Biochemist: How does a binder grip a site where aromatic rings lie among charged side chains and exposed backbone? The target is the radical SAM core domain of tRNA-2-methylthio-N(6)-dimethylallyladenosine synthase from Malacoplasma penetrans, and the binder is a nanobody, numbered sequentially.

Target: RTNNLKGFVNVMYGCDKFCTYCIVPMTRGKIRSRRKEDILDEVHQMISEGYKEVTLIGQNVNSYGIDFDNGENYLFNNLLEDVAKTGIERVRFTTSNPWNFTRSIVDTMKKYPNIMPHIHLPIQSGDETILKKMNRPMKIGDYIDLVDYIRANIPNCSITTDLIVGFPNETKEQFNKTLELYKRIEFDNAFTFIYSKRDGTVAAIIPDEIPLSEKKERLQELNEMVKTFSKK

Starting nanobody: EVQLVESGGGVVQPGGSLRLSCAASGFVSDLFNMYWYRQAAGIERELIATIDVLGRTKYVDSVKGRFTISRDNSENTMYLQMNSLRAEDTGLYYCARSLIFAPDYKYWGQGTLVTVSS

Predicted complex (target, then binder):
């Protein structure tokens, strides 16, 4: 019996960024990348079990390998290439934070047709002041340049993102910048959320003066835009 | 936008069984952890079952052994098989999903009513 089994392989633990709005603890300590041998053994086992697709997962897969101290320069583009070479029919990866998405990852995606042309690039907001409050060091112009580069080099690459509306002190003007970014990028889809306060987070100490009804209106407006671009 | 729709609720006698379904539409992904909650009248919504992206399950003690959560990613659907139903299982049953790296942010269904009465 033919099947289209899909599986996940965790490639790393930890992260080098504390976003101010999230209570999900990063693993204690620094990034801990799994050894390539262990990852490739797992992919080979999945192939033997009939799996057709693997998704490589981590908090920020783009930082895979930066913690290796054995003199090797083995980074995510190298892992992605080695996984593609196993012969598995479809390779995917998430999550790719945009601040360290490198050209070498794009080059690998171009080289191996079994790496699927989809990149999830969470931006959270189109406003740089809101992003700074989130502790996400990204200029909107740099994000746009990255997406333009990806699309110039990978035909028909699907770009998706995460967006939060109603972050504390977000003005309507700042929310409109998220809508402007959406139009400029023409995202293929997005996961959209209303900010909610979580005790113990850095963002929770900021007074949340935006009424829930306003947050819901912003979310509805954003979701209409998401729907528009999903149908084109 | 992710939309979740529950079905399969109804009226059943004590000791009976029901199977709830939760179909997802819109922007769907295999990268969701999935949840069933229930809410009895006058009580806060209670998490009763979870299934993660690897298929691992957890249950609260009050349903363990009687309820089984499952997922079918090819159908974008999650299920709750409820056996040996009791009057105290009466309530609104909600499905929910969260991305594996953003568990604090959930999408919710509208709920399906389960009534266990003689």
């Amino acid at each position: 019996r033919t099947n289209n089994l899909k599986g996940f392989v965790n490639v790393m633990y930890g992260c080098d960024k504390f976003c101010t709005y999230c209570i999900v603890p990063m693993t204690r300590g620094k990034i801990r990348s799994r050894r390539k041998e262990d990852i490739l053994d797992e992919v080979h086992q999945m192939i033997s079990e009939g799996y057709k697709e693997v998704t490589l997962i981590g908090q920020n897969v783009n930082s895979y390998g930066i913690d290796f101290d054995n003199g090797e320069n083995y980074l995510f583009n190298n892992l992605l290439e080695d996984v593609a070479k196993t012969g598995i029919e479809r390779v995917r990866f998430t999550t790719s934070n945009p601040w360290n998405f490198t050209r070498s990852i794009v080059d690998t995606m171009k080289k191996y047709p079994n790496i699927m042309p989809h990149i999830h690039l969470p931006i959270q907001s189109g406003d740089e002041t809101i992003l700074k409050k989130m502790n996400r060091p990204m200029k909107i112009g740099d994000y746009i340049d990255l997406v333009d580069y990806i699309r110039a080099n990978i035909p028909n690459c699907s770009i998706t993102t995460d967006l939060i509306v109603g972050f504390p002190n977000e003005t309507k003007e700042q929310f409109n910048k998220t809508l402007e970014l959406y139009k400029r990028i023409e995202f293929d889809n997005a996961f959209t959320f209303i900010y909610s306060k979580r005790d113990g987070t850095v963002a929770a100490i900021i007074p949340d003066e935006i009424p829930l009804s306003e947050k819901k209106e912003r979310l509805q407006e954003l979701n209409e835009m998401v729907k528009t671009f999903s149908k084109k | 936008e992710v939309q979740l729709v529950e079905s399969g609720g109804g009226v059943v006698q004590p000791g009976g069984s029901l199977r709830l379904s939760c179909a997802a539409s819109g922007f769907v992904s295999d990268l969701f952890n999935m949840y069933w909650y229930r809410q009895a009248a006058g009580i806060e919504r209670e998490l009763i079952a979870t299934i993660d992206v690897l298929g691992r399950t957890k249950y609260v003690d009050s349903v363990k052994g009687r309820f089984t959560i499952s997922r079918d990613n090819s159908e974008n659907t999650m299920y709750l098989q409820m056996n040996s139903l009791r009057a105290e299982d009466t309530g609104l049953y909600y499905c929910a999903r969260s991305l594996i790296f953003a568990p604090d942010y959930k999408y919710w269904g509208q709920g399906t009513l389960v009534t266990v009465s003689s």

Structural biologist: It has to cover nonpolar surface while leaving buried polar groups with partners. The structures and binding effects here are all computed estimates, untested by experiment.

Biochemist: The first trial is A102L, in the binder's CDR3, where alanine makes no consistent contact. Is the edit predicted to impair binding?

Structural biologist: No, it improves predicted binding and is kept. Leucine reaches target D162 and F193, and binder Y105 gains contact with target S196. The longer side chain probably fills unused space.

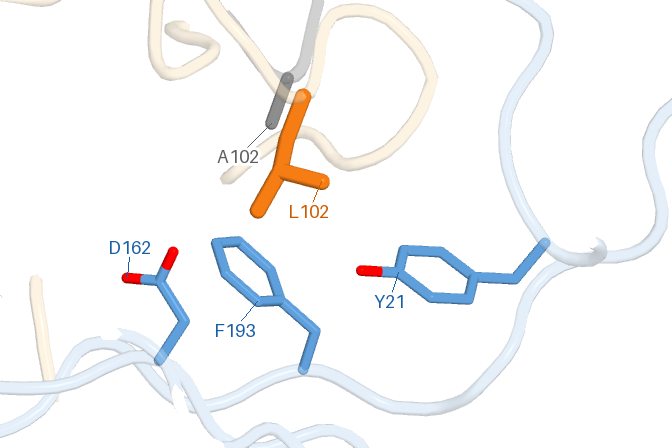
A102L beside target Y21, D162 and F193, with the old side chain gray, the new one orange and target residues blue. Only one of the repeated predictions is pictured each time, with dashes for its possible hydrogen bonds; some don't hold up in repeat predictions, and the text doesn't count them.

Biochemist: In CDR3, Y107 rests on target F193 and hydrogen-bonds to the backbone of target T192. Tell me if Y107E compromises modelled binding.

Structural biologist: Yes, severely: the prediction yields no reliable bound arrangement, so tyrosine stays. A short, charged side chain is presumably a poor substitute against an aromatic ring.

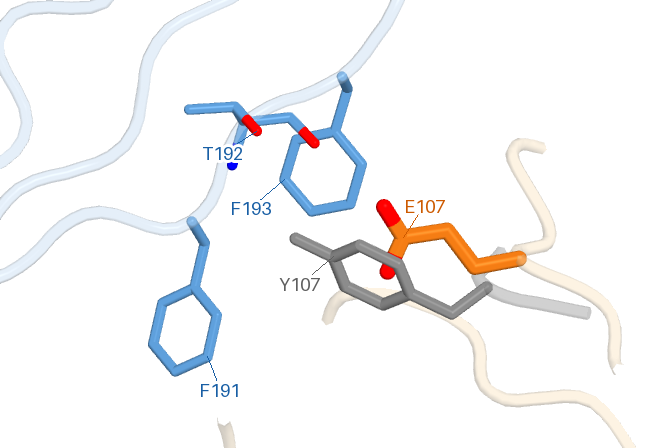
Y107E, laid onto the earlier design's pose, with target F191, T192 and F193.

Biochemist: In CDR2, V53 lies against target F8, which L54 only grazes. Does V53I/L54Q render the modelled binder less effective?

Structural biologist: No, it is predicted to be more effective, and both edits carry forward. Isoleucine stays on target F8, while glutamine brushes target N10. Fuller packing or less exposed nonpolar surface might help, but neither edit can be credited separately.

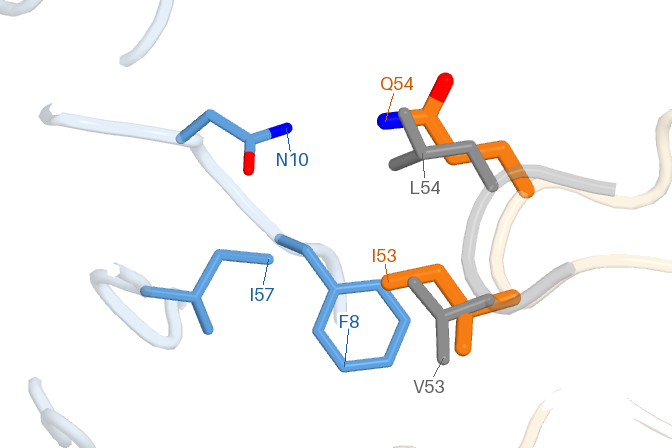
V53I/L54Q with target F8, N10 and I57.

Biochemist: In CDR3, D104 forms a salt bridge with target R198 and hydrogen-bonds to the backbone of target I23, while binder Y107 holds target T192 and F193. Does D104T/Y107R bring stronger predicted binding than the best design so far?

Structural biologist: No, computed binding weakens sharply, and the pair is dropped. Threonine still touches target R198, with a backbone hydrogen bond, but loses the salt bridge and target I23. Arginine keeps the bond to target T192 but leaves F193. Either edit could be responsible.

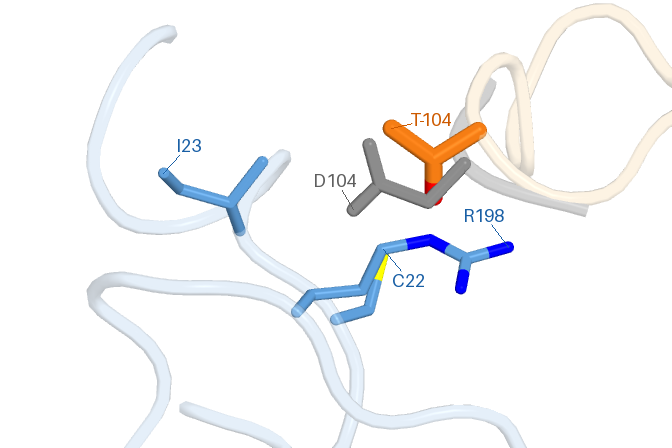
D104T with target C22, I23 and R198.

Biochemist: D30 in CDR1 touches target F8, and L99 in CDR3 touches target F191 and F193. Briefly: D30W/L99H and predicted binding?

Structural biologist: Greatly impaired in the model, so neither is kept. No dependable pose emerges, leaving no contacts to show whether tryptophan's bulk or histidine's polarity is to blame.

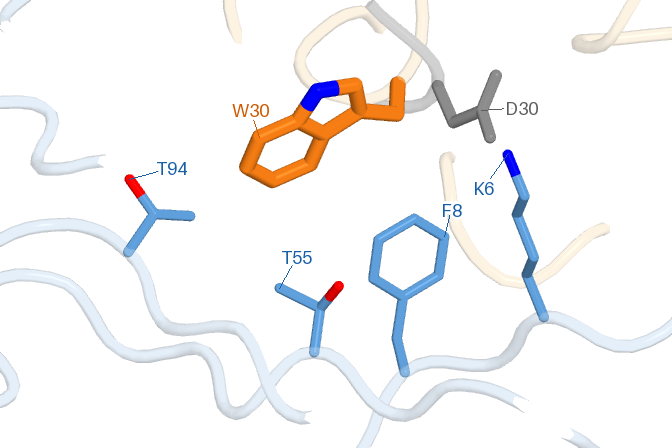
D30W with target K6, F8, T55 and T94.

Biochemist: In CDR3, P103 touches target V24. Binder Y105 sits among target Y21, I164, F193, Y195 and S196, hydrogen-bonding to the Y21 backbone. Is P103D/Y105V expected to impair binding?

Structural biologist: Yes, predicted binding is impaired, and the pair is discarded. Aspartate only skims target R28 and valine retains just target F193, although binder L102 picks up target Y21. Losing tyrosine's reach is a plausible cause, but so is losing proline's rigidity.

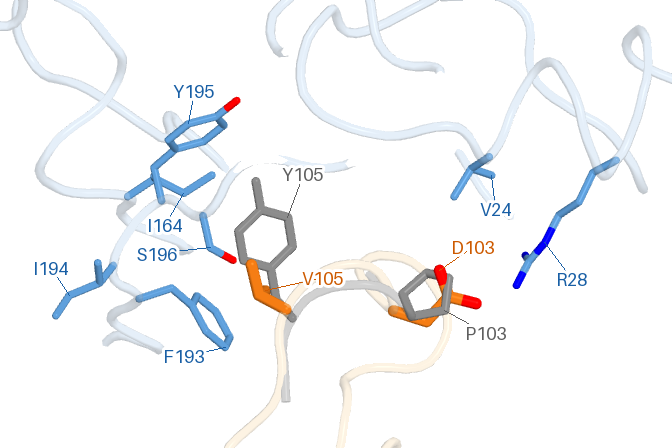
P103D/Y105V with target V24, R28, I164, F193, Y195 and S196.

Biochemist: Back to binder L99, against target F191 and F193. Tell me if L99W compromises computed binding.

Structural biologist: No, predicted binding is about the same, and leucine stays. Tryptophan meets target T94, H120 and F191 and hydrogen-bonds to target D162. However, it leaves target F193, and binder F101 loses target I57, so gains and losses may cancel.

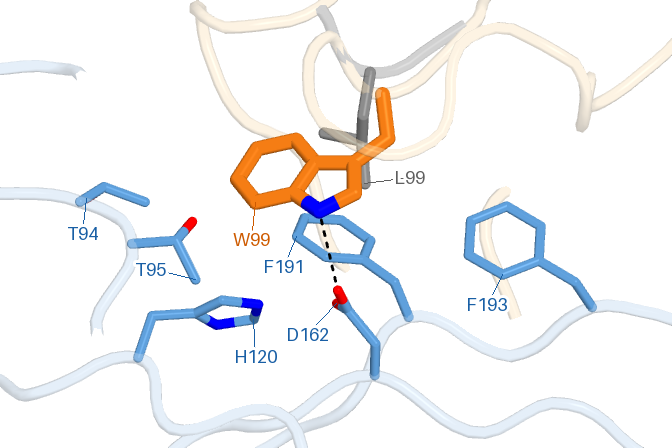
L99W with target T94, H120, D162, F191 and F193.

Biochemist: I100 in CDR3 hydrogen-bonds through its backbone to target R28. Does I100Q make the binder less effective in the model?

Structural biologist: No, it is expected to be about equally effective, and isoleucine is retained. The hydrogen bond persists, presumably because a backbone interaction asks little of the side chain.

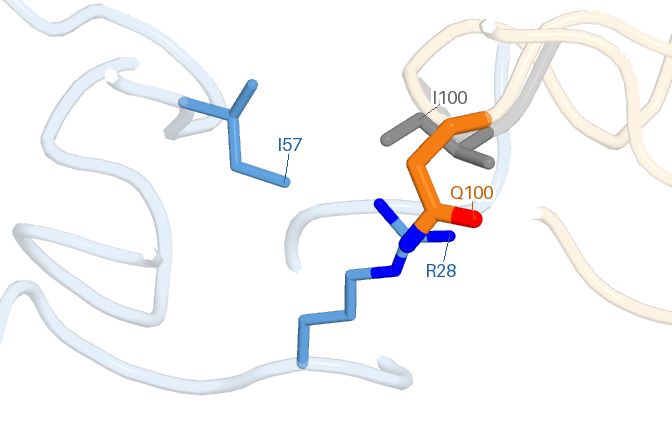
I100Q with target R28 and I57.

Biochemist: Its neighbor F101 lies along target I57, G58, Q59, T94 and T95, with its backbone bonded to Q59. Does F101W bring stronger modelled binding than the best design so far?

Structural biologist: Yes, stronger binding is predicted, and tryptophan is adopted. It keeps the backbone bond, contacts target T94, T95, H120 and F191, and hydrogen-bonds to target D162. An indole offers both a broad face and an NH donor, which probably suits this partly polar pocket. The gain comes even though binder D104 loses its salt bridge.

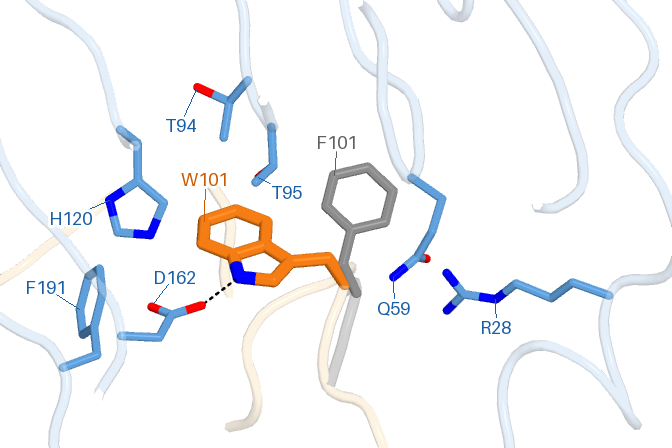
F101W with target Q59, T94, T95, H120, D162 and F191.

Biochemist: S29 in CDR1 makes only glancing contact with target F191. Briefly: S29M and modelled binding?

Structural biologist: Predicted to be far weaker, with no trustworthy pose, so serine remains. The contacts don't explain it; methionine may crowd the interface or disturb the loop.

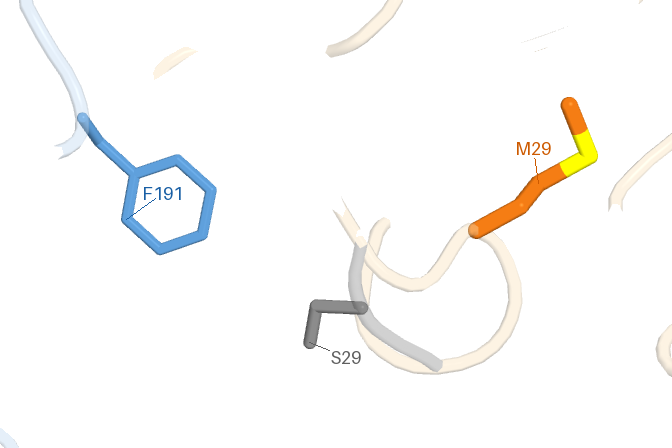
S29M, laid onto the earlier design's pose, with target F191.

Biochemist: Binder D104 now touches target I23 and R198, with hydrogen bonds involving backbone at both. Is D104E predicted to impair binding?

Structural biologist: No, modelled binding is left essentially intact, and aspartate stays. Glutamate contacts target C22 and R198 and still bonds to the target's I23 backbone, so the extra length seems to be accommodated.

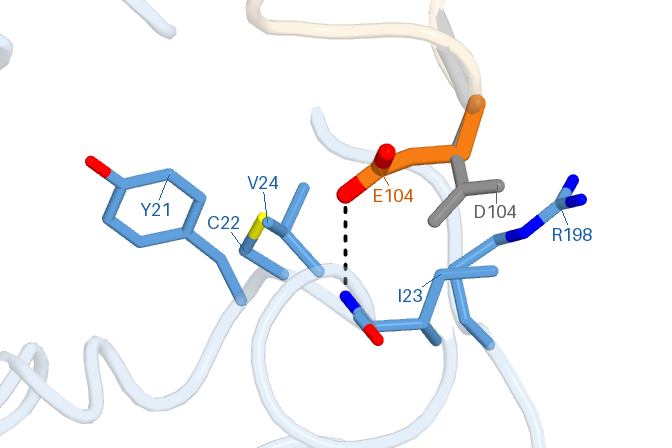
D104E with target C22, I23 and R198.

Biochemist: Binder W101 spans target T94, T95, H120 and F191 and bonds to target Q59 and D162. Tell me if W101S compromises predicted binding.

Structural biologist: Yes, computed binding is badly compromised, and the edit is rejected. Serine still hydrogen-bonds to target D162 but nestles only against T95, and binder I100 loses its bond to target R28. A donor apparently cannot replace the ring's bulk.

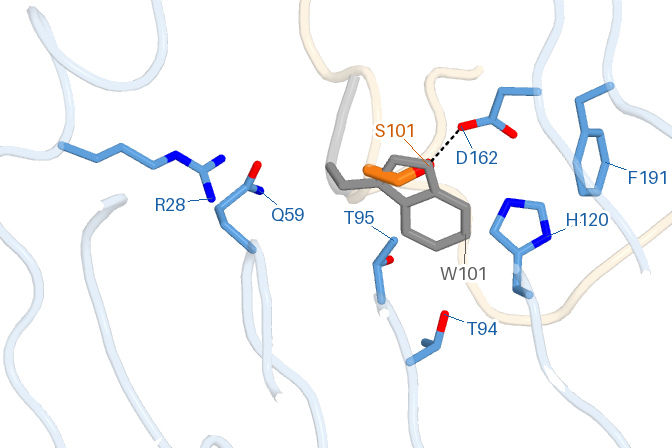
W101S with target R28, T94, T95, H120, D162 and F191.

Biochemist: With binder W101 in that pocket and binder L102 on target F193, does W101F/L102A render the modelled binder less effective?

Structural biologist: Yes, far less effective by prediction, so neither reversal is kept. Phenylalanine returns to target I57, G58 and Q59 without the D162 bond, and alanine has no lasting contact. Binder L99 also loses target F193. This fits the earlier gains from each position separately.

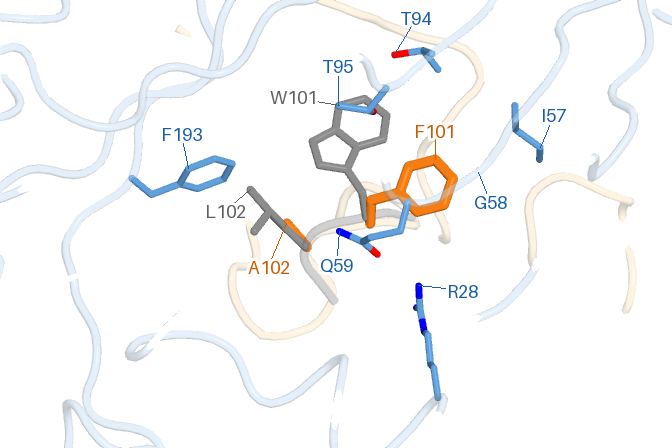
W101F/L102A with target I57, G58, Q59, T94 and F193.

Biochemist: Binder Y107 still holds target T192 and F193. Does Y107R alone bring stronger predicted binding than the best design so far?

Structural biologist: No, modelled binding weakens greatly, and tyrosine stays. Arginine preserves the bond to target T192 but not the F193 contact; binder V2 and Y105 also lose target F191 and Y195, respectively. Aromatic packing seems to matter here, and this edit could by itself account for the D104T/Y107R result.

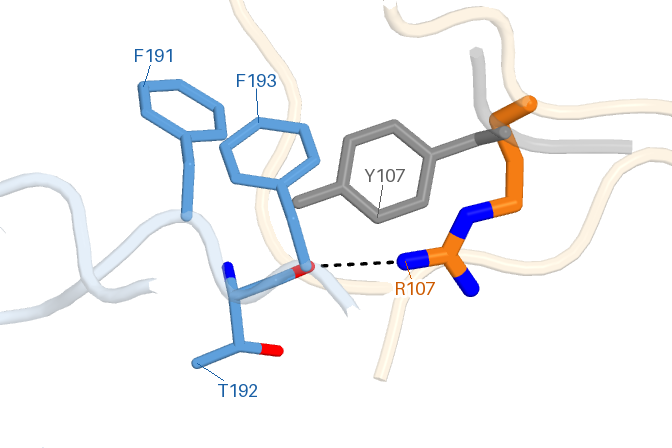
Y107R with target F191, T192 and F193.

Biochemist: Binder D104 remains bonded to target I23 and R198. Briefly: D104S and computed binding?

Structural biologist: No appreciable predicted effect, so aspartate is retained. Serine merely leans on target R198, suggesting that neither the charge nor those hydrogen bonds add much overall.

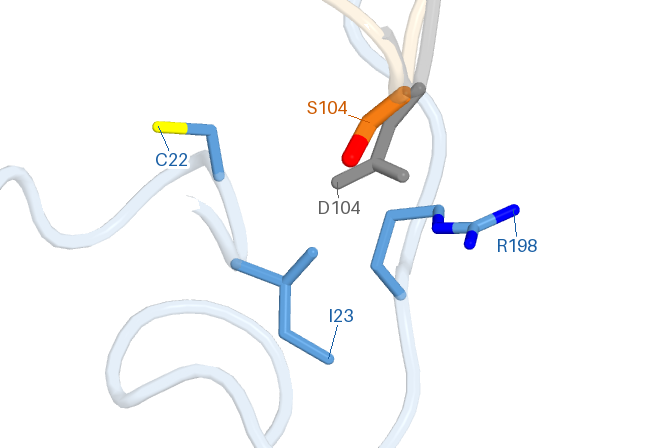
D104S with target C22, I23 and R198.

Biochemist: Binder I53 touches target F8, and binder W101 occupies the pocket by target H120 and D162. Is I53F/W101F expected to impair binding?

Structural biologist: Yes, predicted binding is impaired, and both are set aside. Binder F53 touches target F8 and I57, while binder F101 lies on target I57, G58 and Q59. Binder D104 regains its salt bridge. Given the earlier F101W result, losing the indole is the likely cost; the effect of I53F alone is unknown.

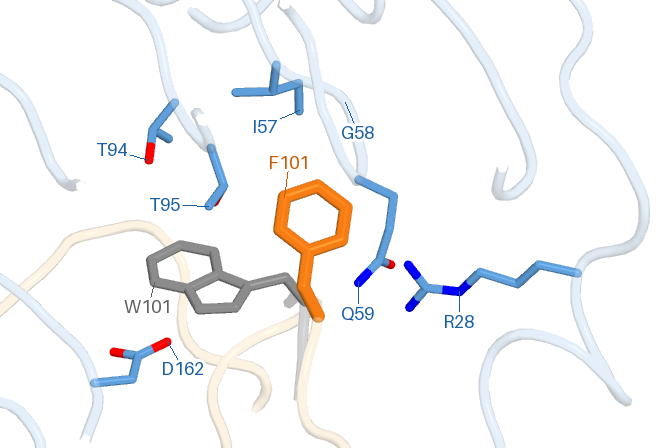
W101F with target I57, G58, Q59, T94, T95 and D162.

Biochemist: Which design comes out best overall?

Structural biologist: The one carrying V53I/L54Q/F101W/A102L. It is predicted to bind far better than the start, with a confidently modelled interface.

Its sequence: EVQLVESGGGVVQPGGSLRLSCAASGFVSDLFNMYWYRQAAGIERELIATIDIQGRTKYVDSVKGRFTISRDNSENTMYLQMNSLRAEDTGLYYCARSLIWLPDYKYWGQGTLVTVSS

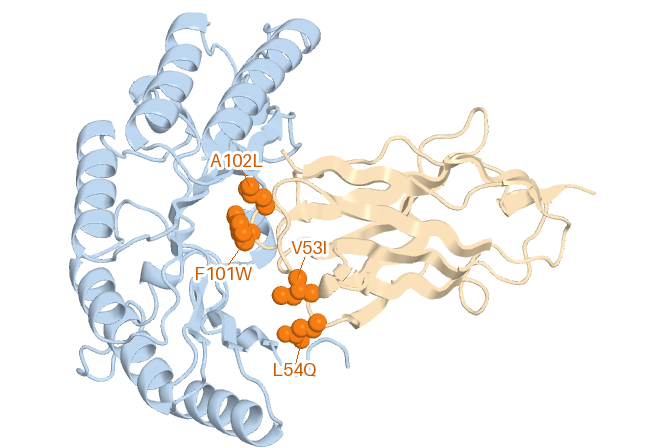
The whole final complex, with the target pale blue, the binder pale orange and side chains that differ from the start as orange spheres.

Biochemist: So what does this target want from a binder?

Structural biologist: The predictions favor large CDR3 side chains that combine packing with hydrogen bonding. That means tryptophan at binder position 101, reaching target H120 and D162; tyrosine at 107, against target T192 and F193; and probably tyrosine at 105. Leucine at binder position 102 adds nonpolar cover on target F193.

Around them, binder F27, F32 and L99 cover target F191, and binder L31 and I53 cover target F8. Binder I53 and Q54 are supported only as a pair, and F27, L31 and F32 are never varied. Binder position 99 tolerates tryptophan, 100 glutamine, and 104 glutamate or serine, so a salt bridge to target R198 looks optional.

The predictions argue against shrinking binder residues 101 or 102, replacing the ring at 107 with a charged side chain, or putting methionine at 29. They also disfavor the pairs D30W/L99H and P103D/Y105V. At positions 101 and 107, keeping a hydrogen bond does not appear to make up for lost packing.